# Substitutions in a nanobody directed at a bacterial DUF4176 domain-containing protein

The target is a bacterial DUF4176 domain-containing protein: MKFLAIGSIVKLKKGEHLLMITSRLPLYNNEGNIGYFEYLACLYPEGFSEKESFFFNHDDIEEILFEGFESSQENDFQKHIEEVLPSIKYPRLTIL

The starting nanobody, numbered sequentially along its chain, is: EVQLLESGGGLVQPGGSLRLSCAASGRTSSIDIMAWFRQAPGKERELVSEINSGGKPKYADSVKGRFTISRDNSKNTLYLQMNSLKPEDTAVYYCNARVFTDSALIVYWGQGTLVTVSS

Backbone model:
Amino acid sequence: MKFLAIGSIVKLKKGEHLLMITSRLPLYNNEGNIGYFEYLACLYPEGFSEKESFFFNHDDIEEILFEGFESSQENDFQKHIEEVLPSIKYPRLTIL
Amino acid sequence: EVQLLESGGGLVQPGGSLRLSCAASGRTSSIDIMAWFRQAPGKERELVSEINSGGKPKYADSVKGRFTISRDNSKNTLYLQMNSLKPEDTAVYYCNARVFTDSALIVYWGQGTLVTVSS
Repeated sequence: MKFLAIGSIVKLKKGEHLLMITSRLPLYNNEGNIGYFEYLACLYPEGFSEKESFFFNHDDIEEILFEGFESSQENDFQKHIEEVLPSIKYPRLTIL
Repeated sequence: EVQLLESGGGLVQPGGSLRLSCAASGRTSSIDIMAWFRQAPGKERELVSEINSGGKPKYADSVKGRFTISRDNSKNTLYLQMNSLKPEDTAVYYCNARVFTDSALIVYWGQGTLVTVSS
């Protein structure tokens, strides 16, 4: 599965705001049940805030407005994710 | 859209008590879970207690029987009553709120309030 690069700007299916992707495969601890979402993001254009974070999966995205910088380093990172994802012991979380 | 402000931290002797407050403002009706986390120096932030919108609490094993979480919907305020305090309870305590929308989990944090348990 190809992930969006950091810096990608997206709009979620039911969202009113633009978001900028800041992390791939963030872990989230849901009442002791650790899982992952595919993305962590902040508000665009406001940027990173320690006070507010958005977690979602690729299927929650309605529109990709801008794709972040895709370099050989990004391609290597994507390959690393592909190698480790099958052995990840935590489930993927979903929005219910 | 949600802002959290903690208060009530301070210096207390072992065996003492403190009550923390977290005032929520903004779109507070959308909040699904509120919680207290704490972070001691050099340690990872850890869950202390949480309470869902129906008022059902959960506690970390280390605080069960000593701490009580509660929520006052009329004041949009979360409380943590801390009794029988120990030096191990020394930490910055953070208020946390979680909102599940149709397409995202949104996580909010306060600035934190310091609790020091020392003689």

All structures and binding outcomes described here are computed predictions, and none comes from an experiment.

## CDR3 positions 100 and 103

The first mutant carries F100W, at a CDR3 position where phenylalanine makes no lasting contact with the target. It is a better predicted binder than the starting design. W100 rests against target F37 and I95, probably because the larger indole reaches a hydrophobic surface that the phenyl ring cannot. Elsewhere, binder I33 replaces binder E50 in packing against target E31. This mutant becomes the parent sequence.

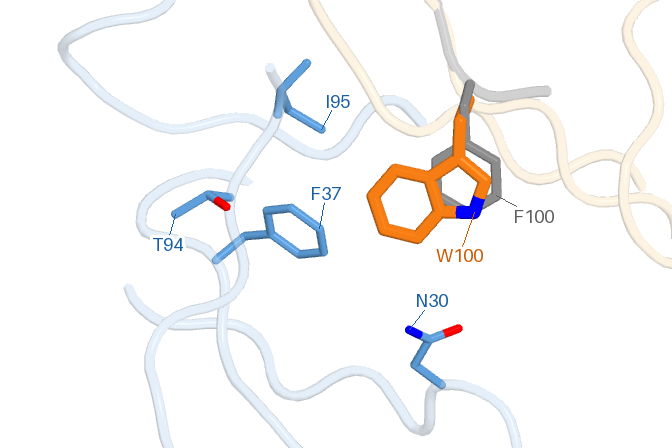
F100W beside target N30, F37, T94 and I95, with the old side chain in gray, the new one in orange and target residues in blue. The close-ups each come from a single predicted structure, whose polar contacts are dashed; only those that persist from model to model count as bonds in the text.

S103I replaces a serine that lies against target L12 and hydrogen-bonds to the backbone of target K13. The mutant is predicted to bind far more weakly, and S103 is retained. No reliable arrangement of the complex emerges, but a plausible explanation is that the bulky, branched isoleucine does not fit where serine does.

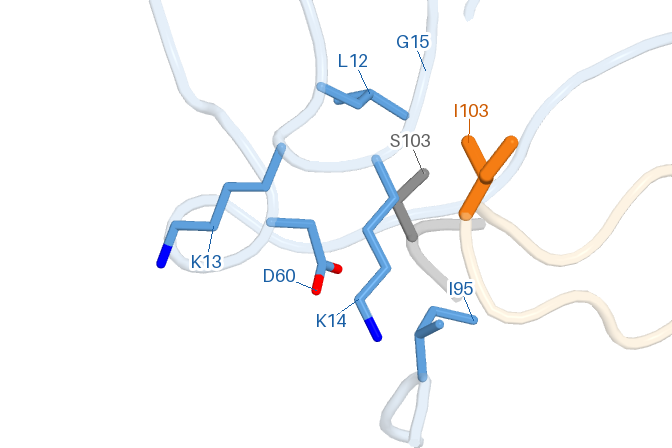
S103I with target L12, K13, K14, G15, D60 and I95.

## CDR2 and CDR1

In CDR2, K58R exchanges a lysine that, in the current parent sequence, only grazes target E31. The result is a better predicted binder. R58 makes fuller contact with E31, which suggests that its longer reach and broad, positively charged guanidinium group suit this acidic loop residue. K58R joins F100W in the parent sequence.

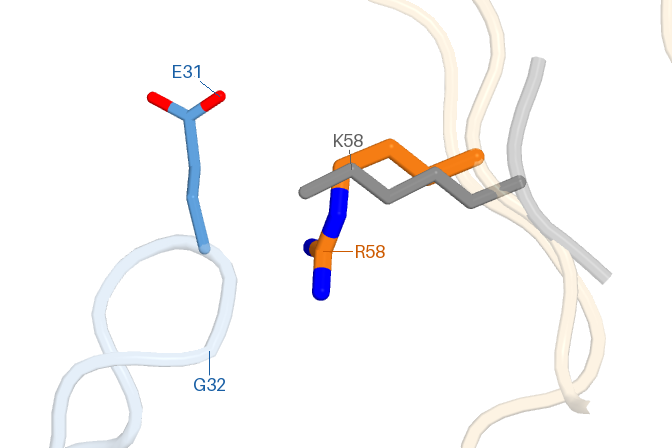
K58R with target E31 and G32.

D32N removes the charge from a CDR1 aspartate that has no stable partner on the target. Predicted binding is essentially unchanged. The asparagine also finds no partner, and although binder Q111 gains contact with target K51, this brings no evident benefit. The substitution is not carried forward.

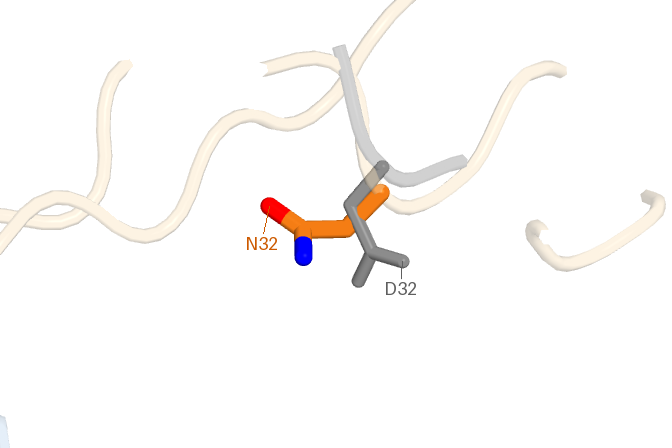
D32N, with no target residue near enough to be drawn.

## The target's K51–F55 segment and E31 loop

The CDR3 double mutant T101S/I106T alters a threonine that brushes target I95 and an isoleucine that sits against target F54. It is a much poorer predicted binder and is set aside. S101 has no persistent contact, T106 still meets F54, and binder D102 loses its packing against target K14. A smaller, more polar residue may cover the F54 ring less well, but the effects of the two substitutions cannot be separated.

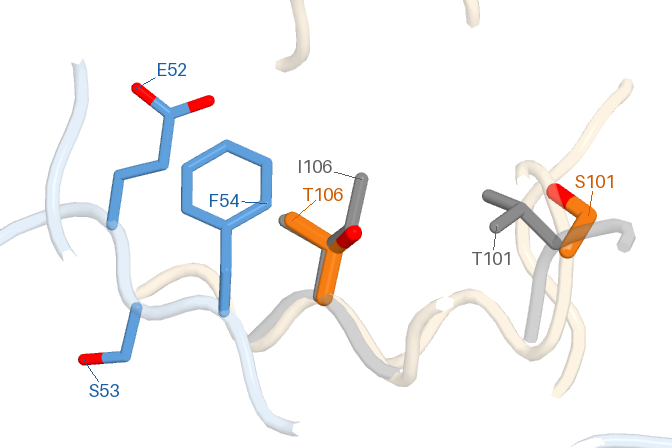
T101S/I106T with target E52, S53 and F54.

R58N replaces the CDR2 arginine that lies against target E31. This mutant is predicted to bind more weakly, so arginine stays. N58 makes no sustained contact, presumably because the short, neutral amide neither reaches the glutamate nor attracts it by charge.

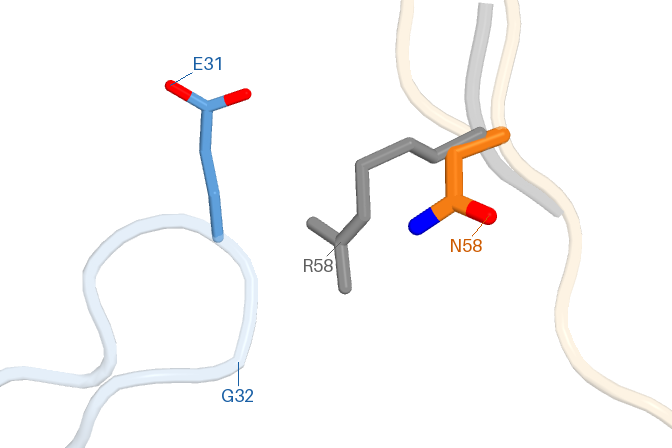
R58N with target E31 and G32.

At the end of CDR3, Y108I removes a tyrosine that both contacts target E52 and hydrogen-bonds to it. The mutant is a poorer predicted binder and is not kept. I108 only skims target K51 and E52, although binder W109 gains packing against K51. Isoleucine lacks both the ring and the hydroxyl of tyrosine, and either loss could account for the result.

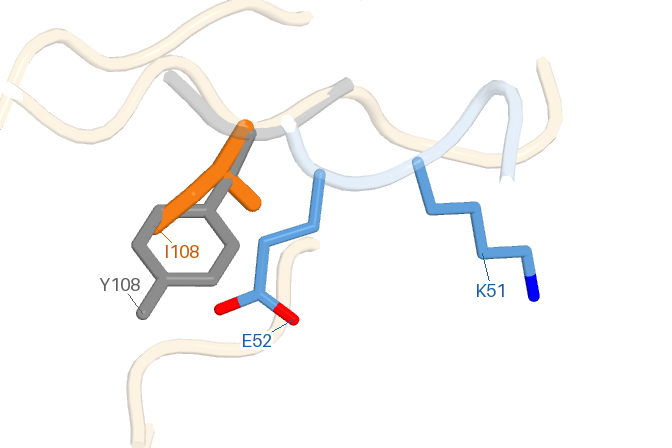
Y108I with target K51 and E52.

R58Y/I106D changes both the arginine next to target E31 and the isoleucine on target F54. Predicted binding is far weaker, and the parent sequence stands. The nanobody cannot be placed with confidence, so its new contacts are unknown. Burying an aspartate against a phenyl ring is likely to be costly, though the loss of arginine may also contribute.

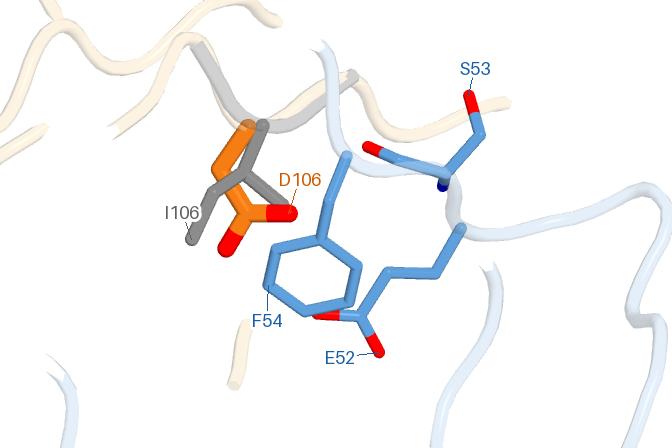
I106D with target E52, S53 and F54.

E50R reverses the charge of a CDR2 glutamate that lies close to the similarly charged target E31. The mutant is predicted to bind more weakly, and E50 remains. R50 contacts E31 and forms a salt bridge with it. Binder R58 and R98 also form salt bridges with E31, and R98 gains a hydrogen bond to target N30, while R58 loses its packing against E31. These mostly favorable-looking changes do not readily explain the outcome, although crowding arginines around one carboxylate may cost more than it returns.

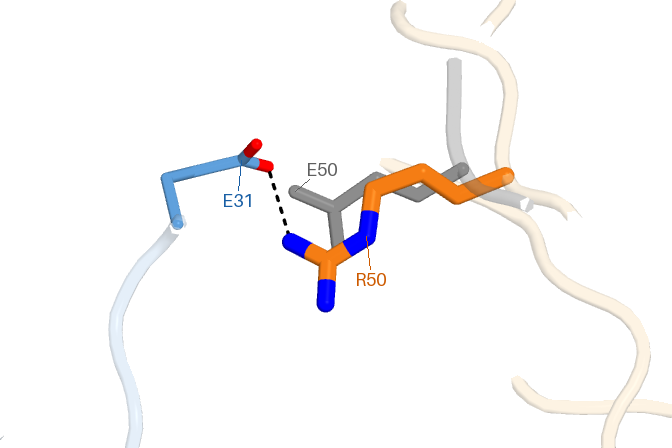
E50R with target E31.

Y108R puts a positive charge in place of the tyrosine that touches and hydrogen-bonds to target E52. It gives a poorer predicted binder and is not adopted. R108 lies against E52 and forms a salt bridge with it, binder N52 gains a hydrogen bond to target E31, and binder W109 settles against target K51. Taken with Y108I, this suggests that tyrosine supplies something, perhaps its flat ring, that neither an aliphatic nor a charged side chain replaces.

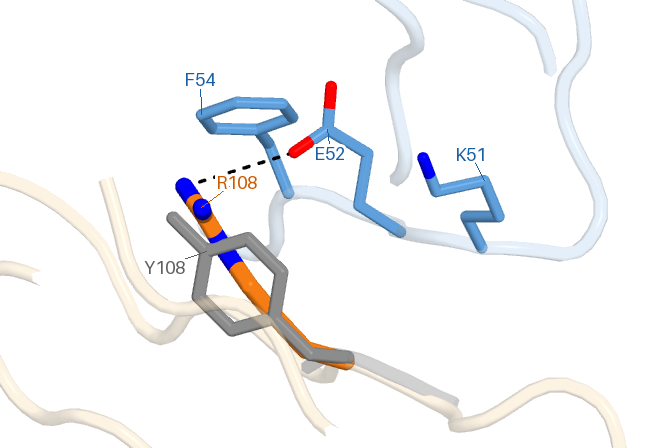
Y108R with target K51, E52 and F54.

## CDR1 position 34 and CDR2 position 57

M34T/P57I alters a CDR1 methionine and a CDR2 proline, neither of which is in regular contact with the target. The mutant is predicted to bind more tightly. The new residues make no regular contact either, but binder N52 gains a hydrogen bond to target E31. The effect may therefore be indirect, through a shift in the loops, and it cannot be assigned to either substitution alone. Both enter the parent sequence alongside K58R and F100W.

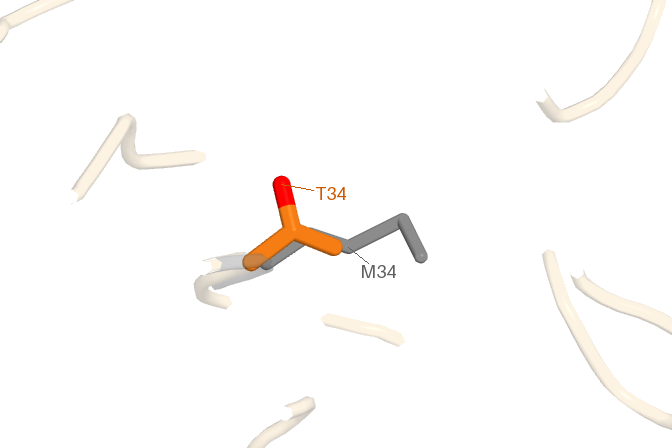
M34T, with no target residue near enough to be drawn.

## The CDR3 contact surface and CDR2 position 58

S103T adds a methyl group to the serine that rests on target L12. The mutant is a far poorer predicted binder and is discarded. T103 touches target L12, K13 and K14 and hydrogen-bonds to the K13 backbone, so lost contacts do not explain the result. Threonine and isoleucine both branch at the β-carbon, and their similar outcomes suggest that such branching strains the fit of this loop.

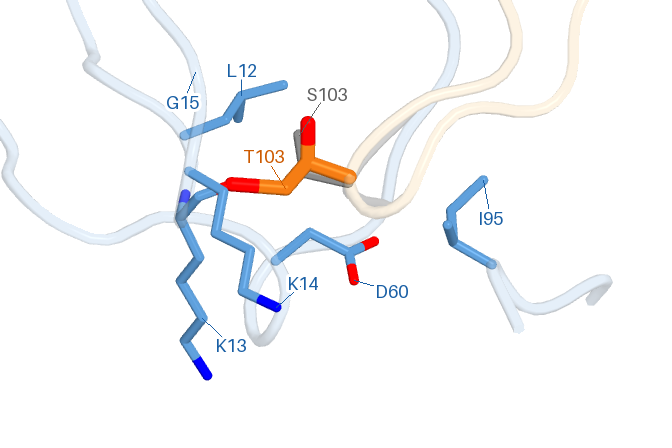
S103T with target L12, K13, K14, G15, D60 and I95.

R58S places a serine where arginine meets target E31. The resulting nanobody is predicted to bind more weakly, and R58 is again retained. S58 has no lasting contact, and binder R98 loses a hydrogen bond to target Y28. As with asparagine, a short, neutral side chain appears unable to span the distance to E31.

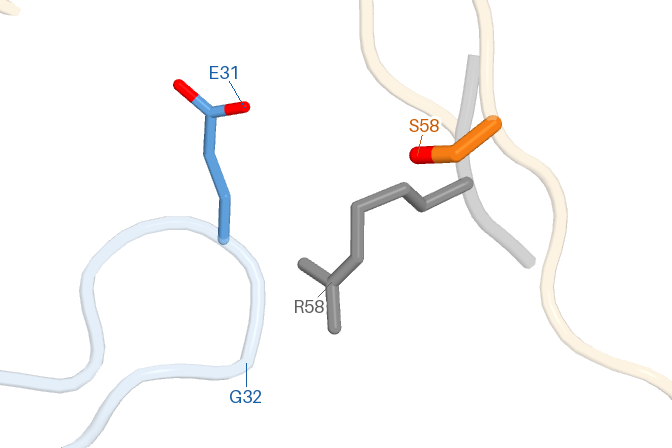
R58S with target E31 and G32.

D102E/L105D alters two CDR3 residues. D102 contacts target K14 and forms a salt bridge with it, while L105 nestles among target Y28, F37 and F55 and shares a backbone hydrogen bond with F55. The mutant is predicted to bind much more weakly and is not kept. No dependable binding geometry is found. A carboxylate in the aromatic cluster is the likelier cause, although lengthening residue 102 could also disturb its pairing with K14.

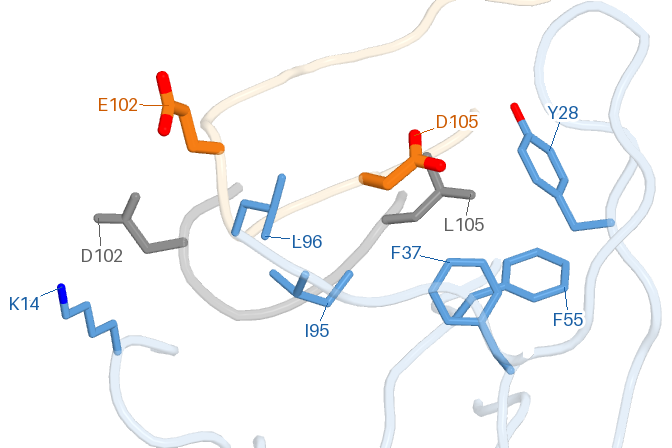
D102E/L105D laid onto the pose of the parent sequence, with target K14, Y28, F37, F55, I95 and L96.

R58F/L105F introduces phenylalanine in place of both the arginine at target E31 and the leucine among target Y28, F37 and F55. It is a much poorer predicted binder, leaving the parent sequence unchanged. Its position on the target is too uncertain to assign contacts. The rigid ring may fit poorly in the space that leucine occupies, but replacing R58 with asparagine or serine already weakens predicted binding, so L105F need not be solely responsible.

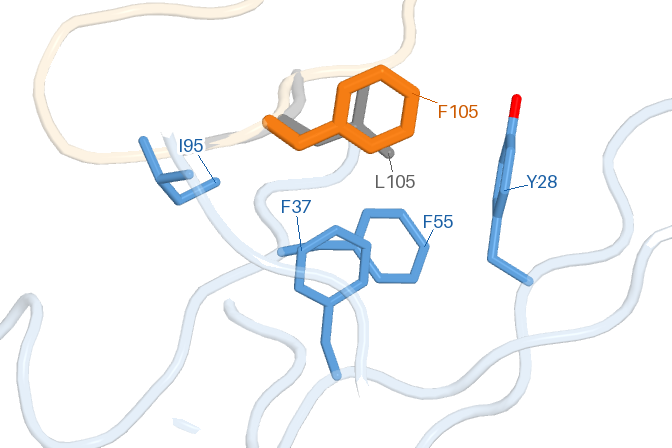
L105F with target Y28, F37, F55 and I95.

Y108R recurs on the parent sequence that includes M34T/P57I, where the tyrosine lies against target E52 without a hydrogen bond. Here the mutant is predicted to bind far more weakly, and tyrosine is kept. R108 again contacts E52 and forms a salt bridge with it. Around target E31, binder I33 loses its contact, binder N52 loses its hydrogen bond and binder S53 gains hydrogen bonding, while binder D32 replaces E50 as the nearby negative charge. This rearrangement may explain why the penalty is larger in this background.

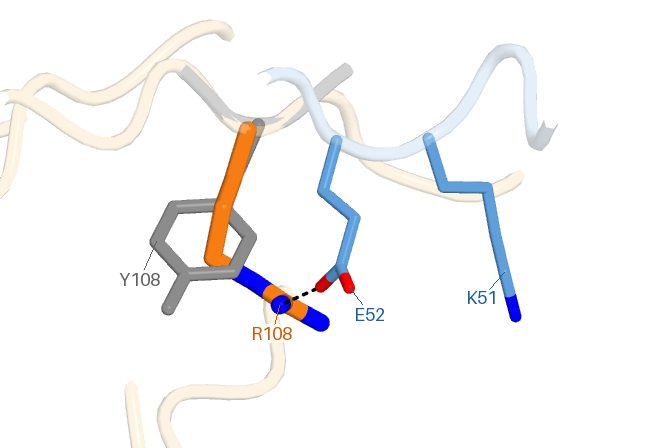
Y108R with target K51 and E52.

## The interface as a whole

The best design, M34T/P57I/K58R/F100W, is a far better predicted binder than the starting nanobody, and its interface is modelled with confidence.

Its sequence is: EVQLLESGGGLVQPGGSLRLSCAASGRTSSIDITAWFRQAPGKERELVSEINSGGKIRYADSVKGRFTISRDNSKNTLYLQMNSLKPEDTAVYYCNARVWTDSALIVYWGQGTLVTVSS

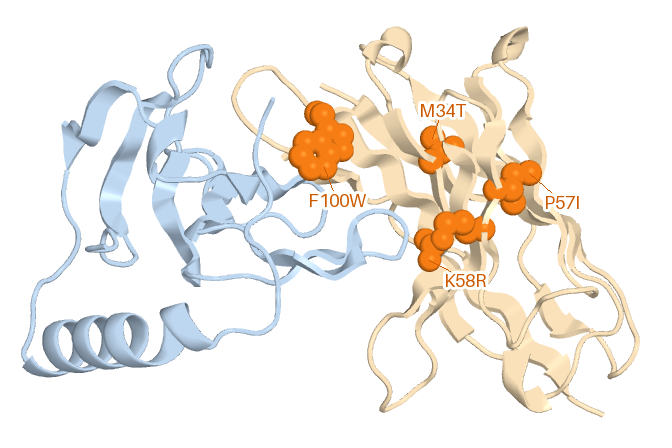
The whole final complex, with the target in pale blue, the nanobody in pale orange and the side chains of M34T/P57I/K58R/F100W as orange spheres.

The predictions favor a binder whose backbone, at L105, V107 and W109, pairs with target F55, S53 and K51, with hydrophobic side chains covering the adjacent surface. These are tryptophan at binder position 100 against target F37 and I95, leucine at 105 in the aromatic cluster, and isoleucine at 106 on target F54, although the evidence for the last two comes only from double mutants. Binder position 103 favors a small, unbranched serine and position 108 a tyrosine, while D102 supplies a salt bridge to target K14. Near target E31, the preference is for a long, positive arginine at binder position 58, with the T34/I57 pair apparently helping indirectly.

The predictions disfavor β-branching at binder position 103, short neutral residues at 58, isoleucine or arginine at 108 and, less certainly, polar or acidic residues at 105 and 106 or a ring at 105. They also caution against adding charge simply to match the target's glutamates, since arginine at binder position 50 or 108 forms a salt bridge yet weakens predicted binding.